# Changing a two-helix minibinder against a DUF4254 protein

The target is a DUF4254 domain-containing protein from Actinomycetota: MIDIVDLHRRCLLGSAEAQLWSEHCASDARSNEPGPGQRFAIVATHALDNVTALWQSRLPSIPHDDSASVVPRDRTHVGEYLNTLRAEVTELENATDPDVDPSTKRMCRRIACEVDLLLEEASRLRVDL

The starting binder has 63 residues: SEEEEIEKRLPQRLKEVYRWILDKVEENGGEVTDEIKDEGSKLKTKANKEYDKEIEEYDKKVS

A model of the two together, with the target as the first chain:
Amino acid sequence: MIDIVDLHRRCLLGSAEAQLWSEHCASDARSNEPGPGQRFAIVATHALDNVTALWQSRLPSIPHDDSASVVPRDRTHVGEYLNTLRAEVTELENATDPDVDPSTKRMCRRIACEVDLLLEEASRLRVDL
Amino acid sequence: SEEEEIEKRLPQRLKEVYRWILDKVEENGGEVTDEIKDEGSKLKTKANKEYDKEIEEYDKKVS
């Protein structure tokens, strides 16, 4: 069973990181020439906006203190972020009791779905992650 | 189970949305317009709402 304070922190950090990488992908989509990299960036922007919203969807129901800020972790590439995110939502899903907190477990599945779709699209487009 | 079927449909719906977005960008010569972004967002919202409705109905059955 995951600690509720840790869940709140994970949702804040997850949302902040997804928003940051969505902004990076949106910038790439605008600046890249037509091609597989731009196409991936377009899909990733939409998927990561959804991930941002998914992390945020759990926040209103979680008791919290005034933890003010989280800082996205320093990463150099979207692939590293996606692989880390995928591992972290699997860990959180496995630590979540579906009878106690089905909402968190479903959130993890939906985030994993978005990441898996992005990894599949990168493979289809032959984009190096 | 019914929940597993609901969970399987969401990736399929999202994949169709992302494919639609990419097809429209290609038809537009690689240019992403506000119109494509807005319609893509509407399609994504619809897919998410369909999932939410299916889950809500499932939860009522099992409660």

The target's site is mostly helical. One stretch presents Arg39, Ile42, Val43, His46 and Asn50. Another runs from a basic cluster (Arg106, Arg109, Arg110), past Cys113 and Leu117, to Glu120, Glu121 and Arg124.

All structures and outcomes here are computed predictions, untested by experiment. Each candidate changes the binder and is compared with the working design, the best so far.

## Arg19Lys and Lys44Phe

If we introduce Arg19Lys and Lys44Phe, the prediction is looser binding. On the binder's first helix, position 19 loses its salt bridge to target Glu121. On the second, Phe44 rests against target His46 but cannot donate the hydrogen bond that lysine made to its backbone. Either change could be responsible, and neither is kept.

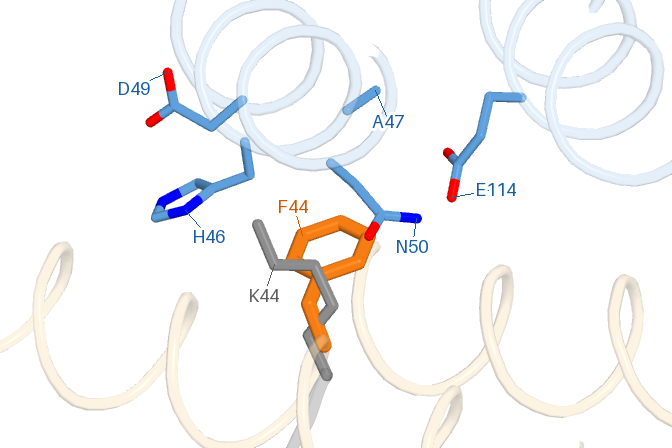
Lys44Phe near target His46 and Asn50, with the old side chain gray, the new one orange and target residues blue. Throughout, dashed lines are the polar contacts of just the one model drawn; the text follows the consensus of the predictions, so the two can differ.

## Glu26Asp

The Glu26Asp variant gains predicted affinity. Glu26, on the first helix, has no lasting target contact, whereas aspartate forms a salt bridge with target Arg39. The shorter side chain probably places the charge better. This becomes the working design.

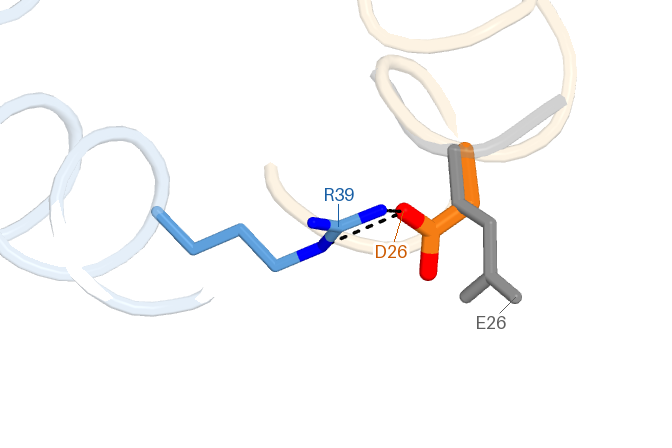
Glu26Asp beside target Arg39.

## Ile21Thr

The modelled interaction of the Ile21Thr variant loses strength against the working design. Ile21, on the first helix, lies against target His46, while threonine only grazes that ring and Ile42. Lost nonpolar surface is the likely cost, so isoleucine stays.

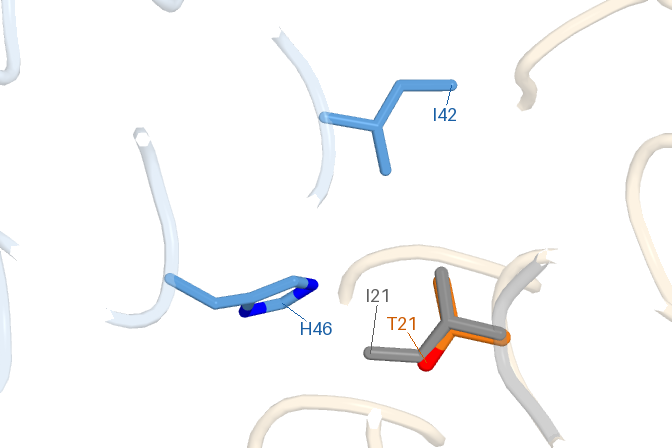
Ile21Thr near target Ile42 and His46.

## Leu22Asp

With Leu22Asp, the binder is expected to bind less avidly. Neighboring Leu22 covers target Arg39 and Val43. Aspartate makes salt bridges to target Arg39 and Arg124, but leaves Val43 and approaches the like-charged Glu121. The new bridges apparently cannot replace hydrophobic packing, and leucine stays.

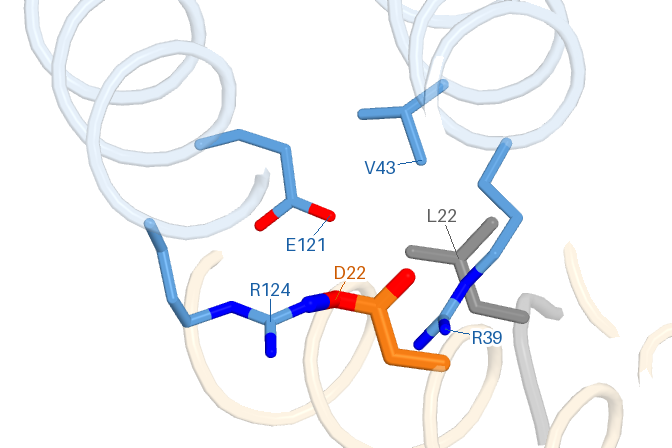
Leu22Asp among target Arg39, Val43, Glu121 and Arg124.

## Glu3Arg and Asp59Ser

If we introduce Glu3Arg and Asp59Ser, we see much looser predicted binding. Binder Glu3 and Asp59, on different helices, both form salt bridges with target Arg106. Neither replacement holds a target contact, and binder Asn48 also loses its hydrogen bonds. Stripping acids from beside a basic cluster probably hurts, though the two effects cannot be separated. Both changes are dropped.

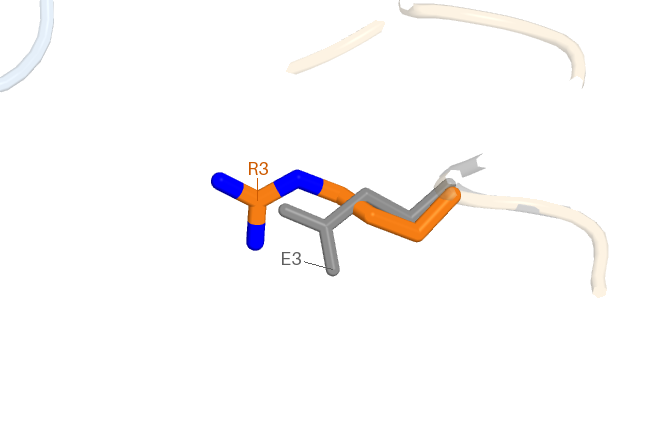
Glu3Arg, with the old binder laid onto the new pose and no target residue close enough to draw.

## Asn48Leu

The Asn48Leu variant loses a great deal of predicted affinity. Asn48, on the second helix, hydrogen-bonds to target Asn50 and Arg110. Leucine is similar in size but only brushes them, suggesting that the polar amide is what matters. Asparagine stays.

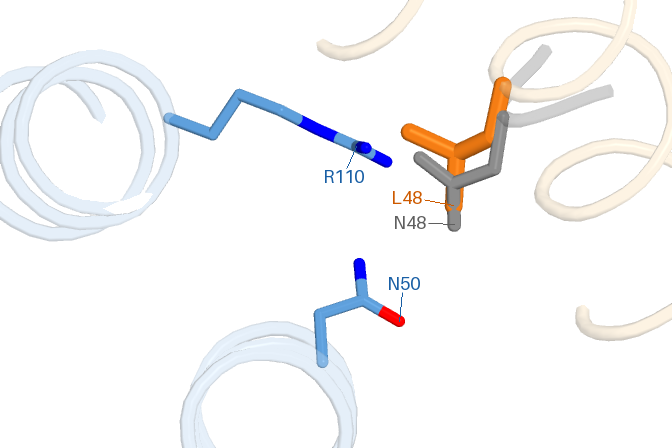
Asn48Leu beside target Asn50 and Arg110.

## Gln12Glu

The modelled interaction of the Gln12Glu variant keeps about the strength of the working design. Neither side chain at this first-helix position engages the target consistently, which probably explains the indifference. The change is not kept.

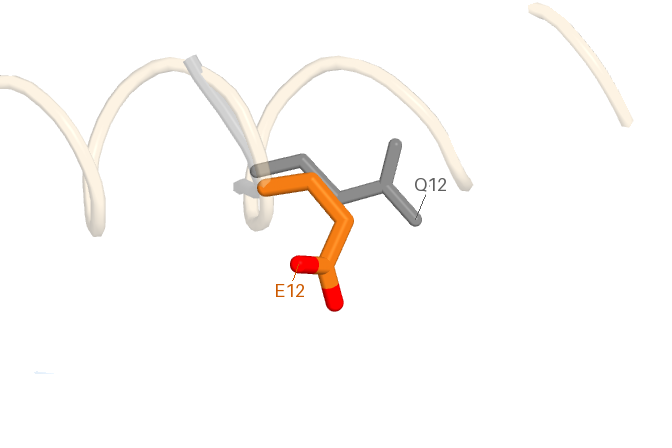
Gln12Glu, with no target residue close enough to draw.

## Arg19Lys

With Arg19Lys alone, the binder is predicted to bind much as before. Arg19 pairs with target Glu121 and leans on the like-charged Arg124, whereas lysine holds neither contact. Losing an attraction may be offset by easing a repulsion. This hints that Lys44Phe hurt the earlier pair, although that candidate lacked Asp26. Arginine stays.

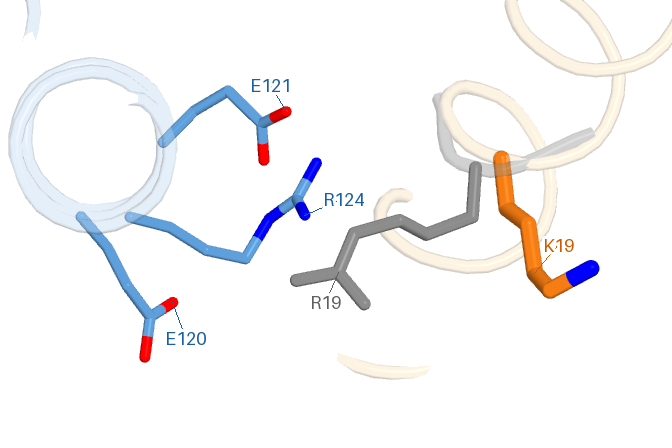
Arg19Lys near target Glu120, Glu121 and Arg124.

## Glu7Asp and Leu10Ile

If we introduce Glu7Asp and Leu10Ile, the model gives tighter binding. Both sit early in the first helix. In the working design Glu7 only skims target Arg106 and Arg109, while Asp7 forms a salt bridge with Arg109. Ile10 rests on target Arg110, as leucine did.

Elsewhere, binder Pro11 gains packing with target Leu117 and binder Leu22 with target Ile42, while binder Asp52 loses its bridge to Arg110. Neither change can be credited alone, and both enter the working design.

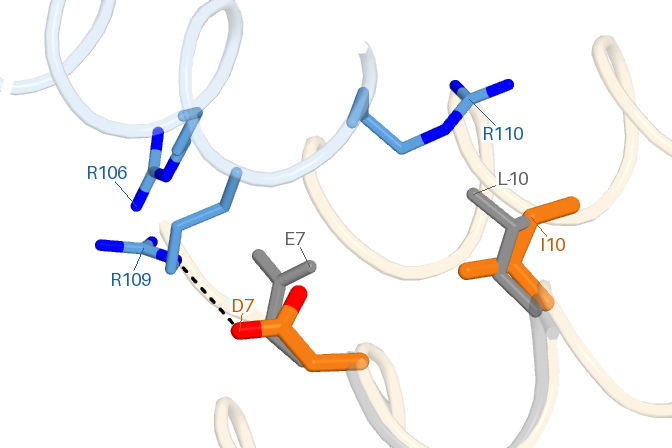
Glu7Asp and Leu10Ile beside target Arg106, Arg109 and Arg110.

## Ser41Ala

The Ser41Ala variant roughly keeps its predicted affinity. Both small side chains on the second helix make only glancing contact with target His46, so the hydroxyl seems to add little. Serine stays.

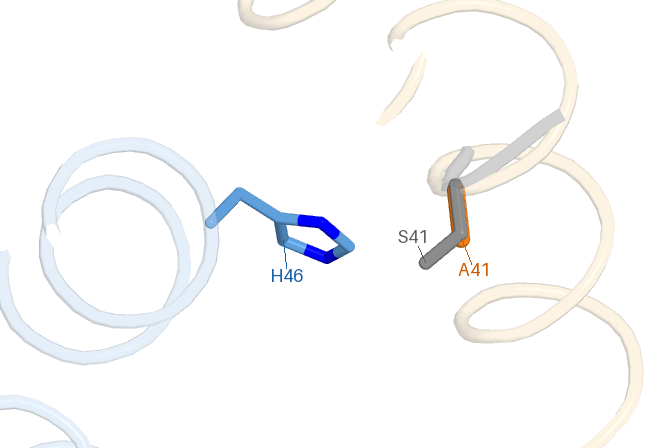
Ser41Ala near target His46.

## Glu3Asn

The modelled interaction of the Glu3Asn variant loses much of its strength against the working design. Binder Glu3 now bridges both Arg106 and Arg109 on the target. With the shorter, neutral asparagine, the binder cannot be placed reliably, so its contacts are unknown. Lost charge and reach are plausible causes, and glutamate stays.

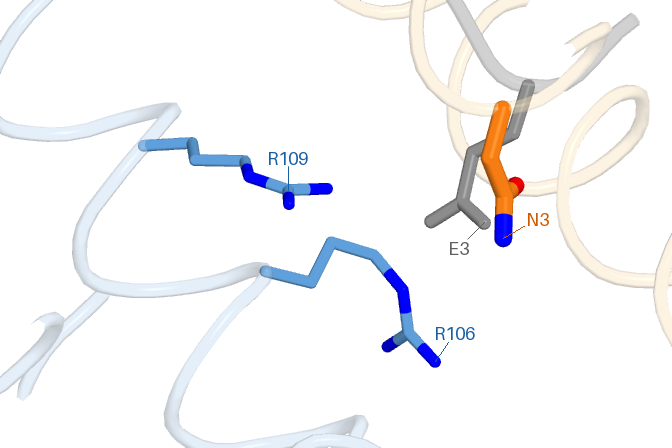
Glu3Asn near target Arg106 and Arg109.

## Glu3Asp

With Glu3Asp, the binder is expected to bind far less avidly. Aspartate retains the charge and the bridge to target Arg109, but loses Arg106. Charge alone therefore seems insufficient: this position appears to need glutamate's extra methylene to span both arginines. The change is dropped.

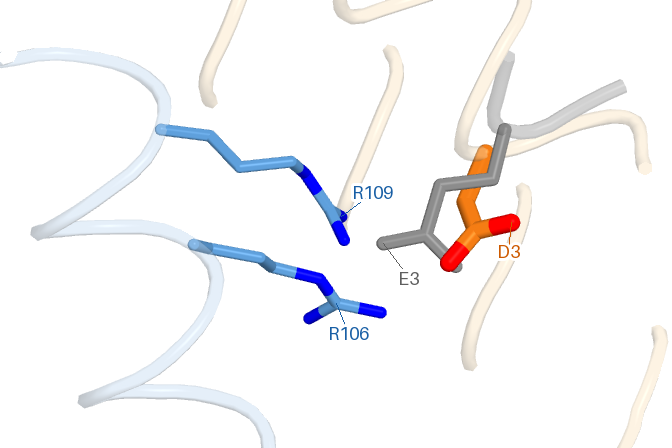
Glu3Asp near target Arg106 and Arg109.

## Leu22Met

If we introduce Leu22Met, looser binding is predicted. Methionine preserves packing with target Arg39 and Val43 but gives up Ile42. Together with the aspartate result, this suggests that leucine's branched shape matters as well as its nonpolar character. Leucine stays.

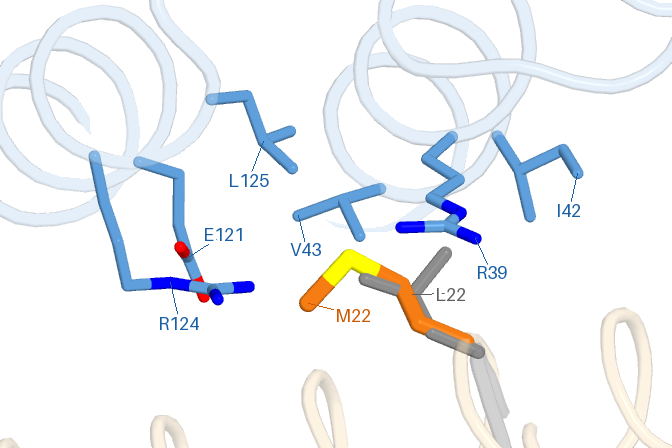
Leu22Met near target Arg39, Ile42 and Val43.

## Asp7Pro and Arg19Met

The variant carrying Asp7Pro and Arg19Met loses predicted affinity heavily. The changes remove the charges that pair with target Arg109 and Glu121, and proline may also distort the first helix. No trustworthy binding arrangement emerges, and the blame cannot be divided. Neither change is kept.

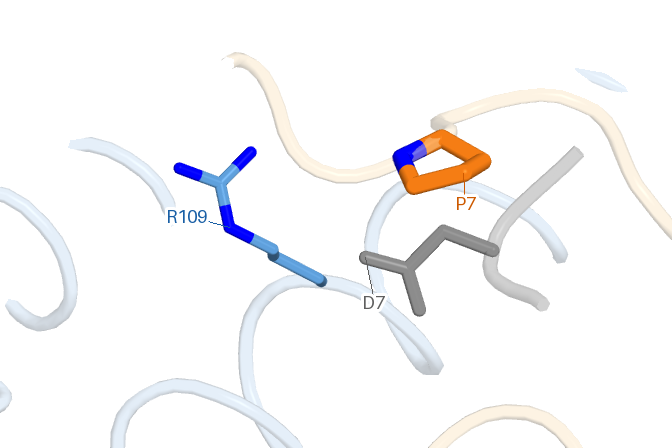
Asp7Pro near target Arg109.

## Arg19Asn

The modelled interaction of the Arg19Asn variant is weaker than that of the working design. Asparagine loses the contacts with target Glu121 and Arg124, and binder Pro11 slips off target Leu117. Lysine also lost the position 19 contacts without a clear cost, so these do not explain the result. A long, positive side chain may help even without a fixed partner. Arginine stays.

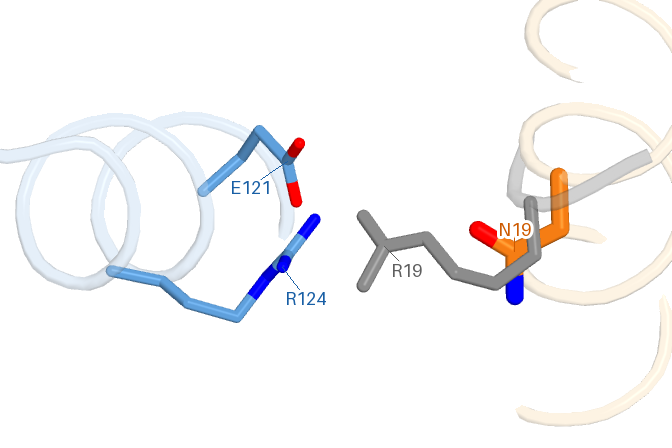
Arg19Asn near target Glu121 and Arg124.

## Tyr51Glu and Asp59Tyr

With Tyr51Glu and Asp59Tyr, the binder is predicted to bind much less avidly. On the second helix, Tyr51 lies against target Arg110 and Asp59 pairs with target Arg106. Exchanging ring and acid leaves the binder's placement uncertain. Each arginine may need its particular kind of partner, but either change could dominate. Both are dropped.

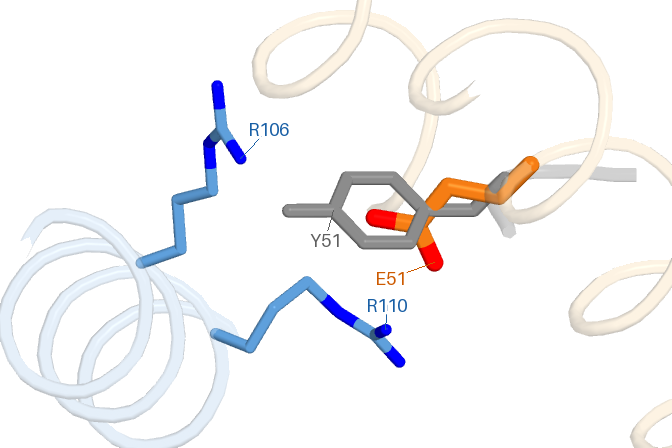
Tyr51Glu near target Arg106 and Arg110, with the variant laid onto the earlier design's pose.

## Pro11Arg

If we introduce Pro11Arg, we see tighter computed binding. Arginine keeps proline's packing against target Cys113 and Leu117 and adds a salt bridge to Glu120, although binder Leu14 loses touch with Leu117. Replacing proline also restores a backbone hydrogen-bond donor in the first helix, so the gain need not come from the bridge. This becomes the working design.

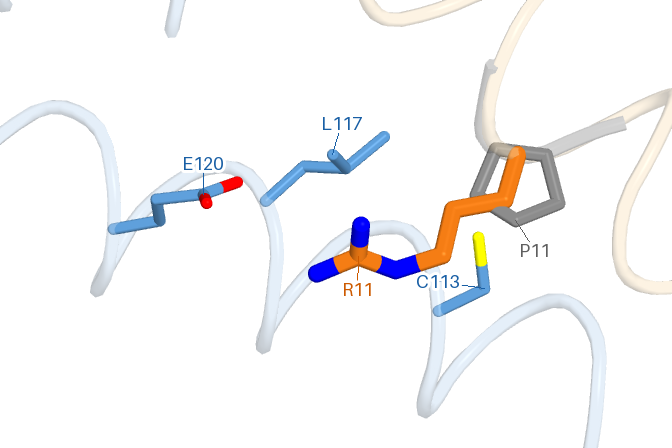
Pro11Arg beside target Cys113, Leu117 and Glu120.

## Glu3Gln and Tyr18Thr

The variant carrying Glu3Gln and Tyr18Thr suffers a large loss of predicted affinity. Gln3 offers a hydrogen bond to target Arg106 in place of glutamate's salt bridges. Tyr18, midway along the first helix, packs against target Val43, His46, Ala47 and Leu117 and hydrogen-bonds to Glu114. Of these, threonine retains only Val43. Both changes plausibly contribute, and neither is kept.

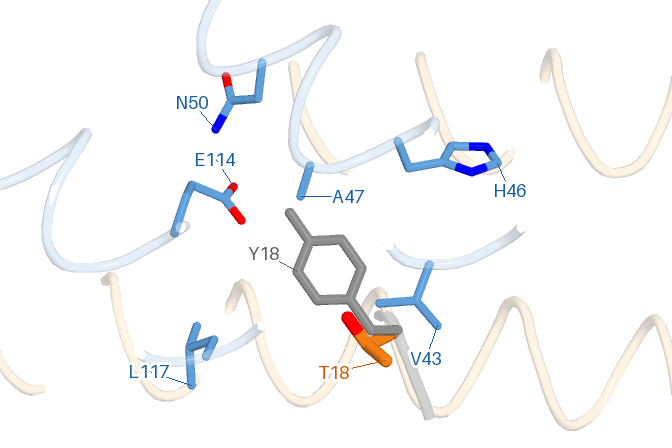
Tyr18Thr among target Val43, His46, Ala47, Glu114 and Leu117.

## Arg11Glu

The modelled interaction of the Arg11Glu variant roughly matches the strength of the working design. Glutamate still touches target Cys113 but loses Leu117 and the bridge to Glu120. Since opposite charges fare alike, the earlier gain probably owes more to replacing proline than to that bridge. Arginine stays.

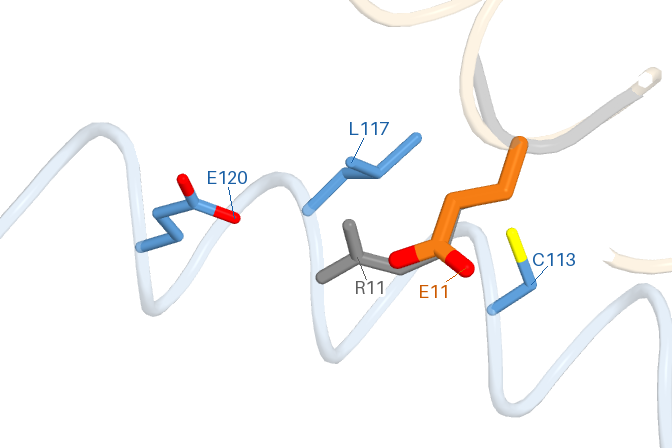
Arg11Glu near target Cys113, Leu117 and Glu120.

## The resulting design

The best design carries Glu7Asp, Leu10Ile, Pro11Arg and Glu26Asp. It has a confidently modelled interface and is predicted to bind far better than the start.

Its sequence is: SEEEEIDKRIRQRLKEVYRWILDKVDENGGEVTDEIKDEGSKLKTKANKEYDKEIEEYDKKVS

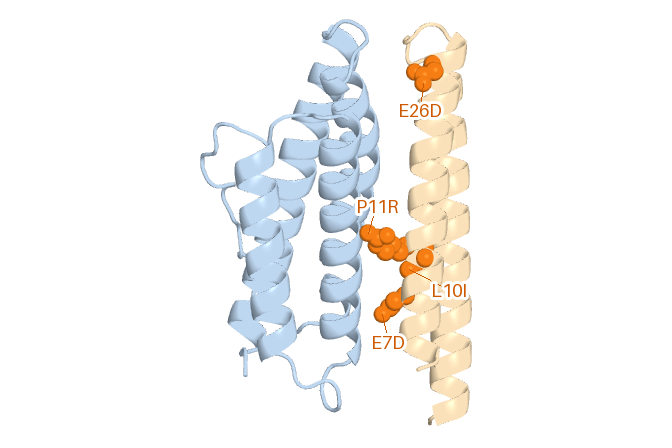
The final complex, with the target pale blue, the binder pale orange and the changed side chains as orange spheres.

## What this target wants

The predictions favor acids facing the target's Arg39, Arg106 and Arg109, with length suited to each position. Binder position 3 prefers glutamate and position 26 aspartate. Asp7 and Asp59 fit this pattern, though neither is tested alone.

Against the target's Ile42, Val43 and His46, they favor nonpolar packing from binder Ile21 and Leu22, alongside the broad contact of Tyr18. Binder Asn48 supplies hydrogen bonds to target Asn50 and Arg110, while Lys44 and Tyr51 appear worth keeping on the evidence of paired changes. Position 19 does well with arginine or lysine, and position 11 accepts arginine or glutamate. The conservative changes at 12 and 41 matter little.

The predictions argue against shortening or neutralizing Glu3, making Asn48 hydrophobic, putting small polar residues at 19, 21 or 22, swapping Leu22 for methionine, and leaving proline at 11.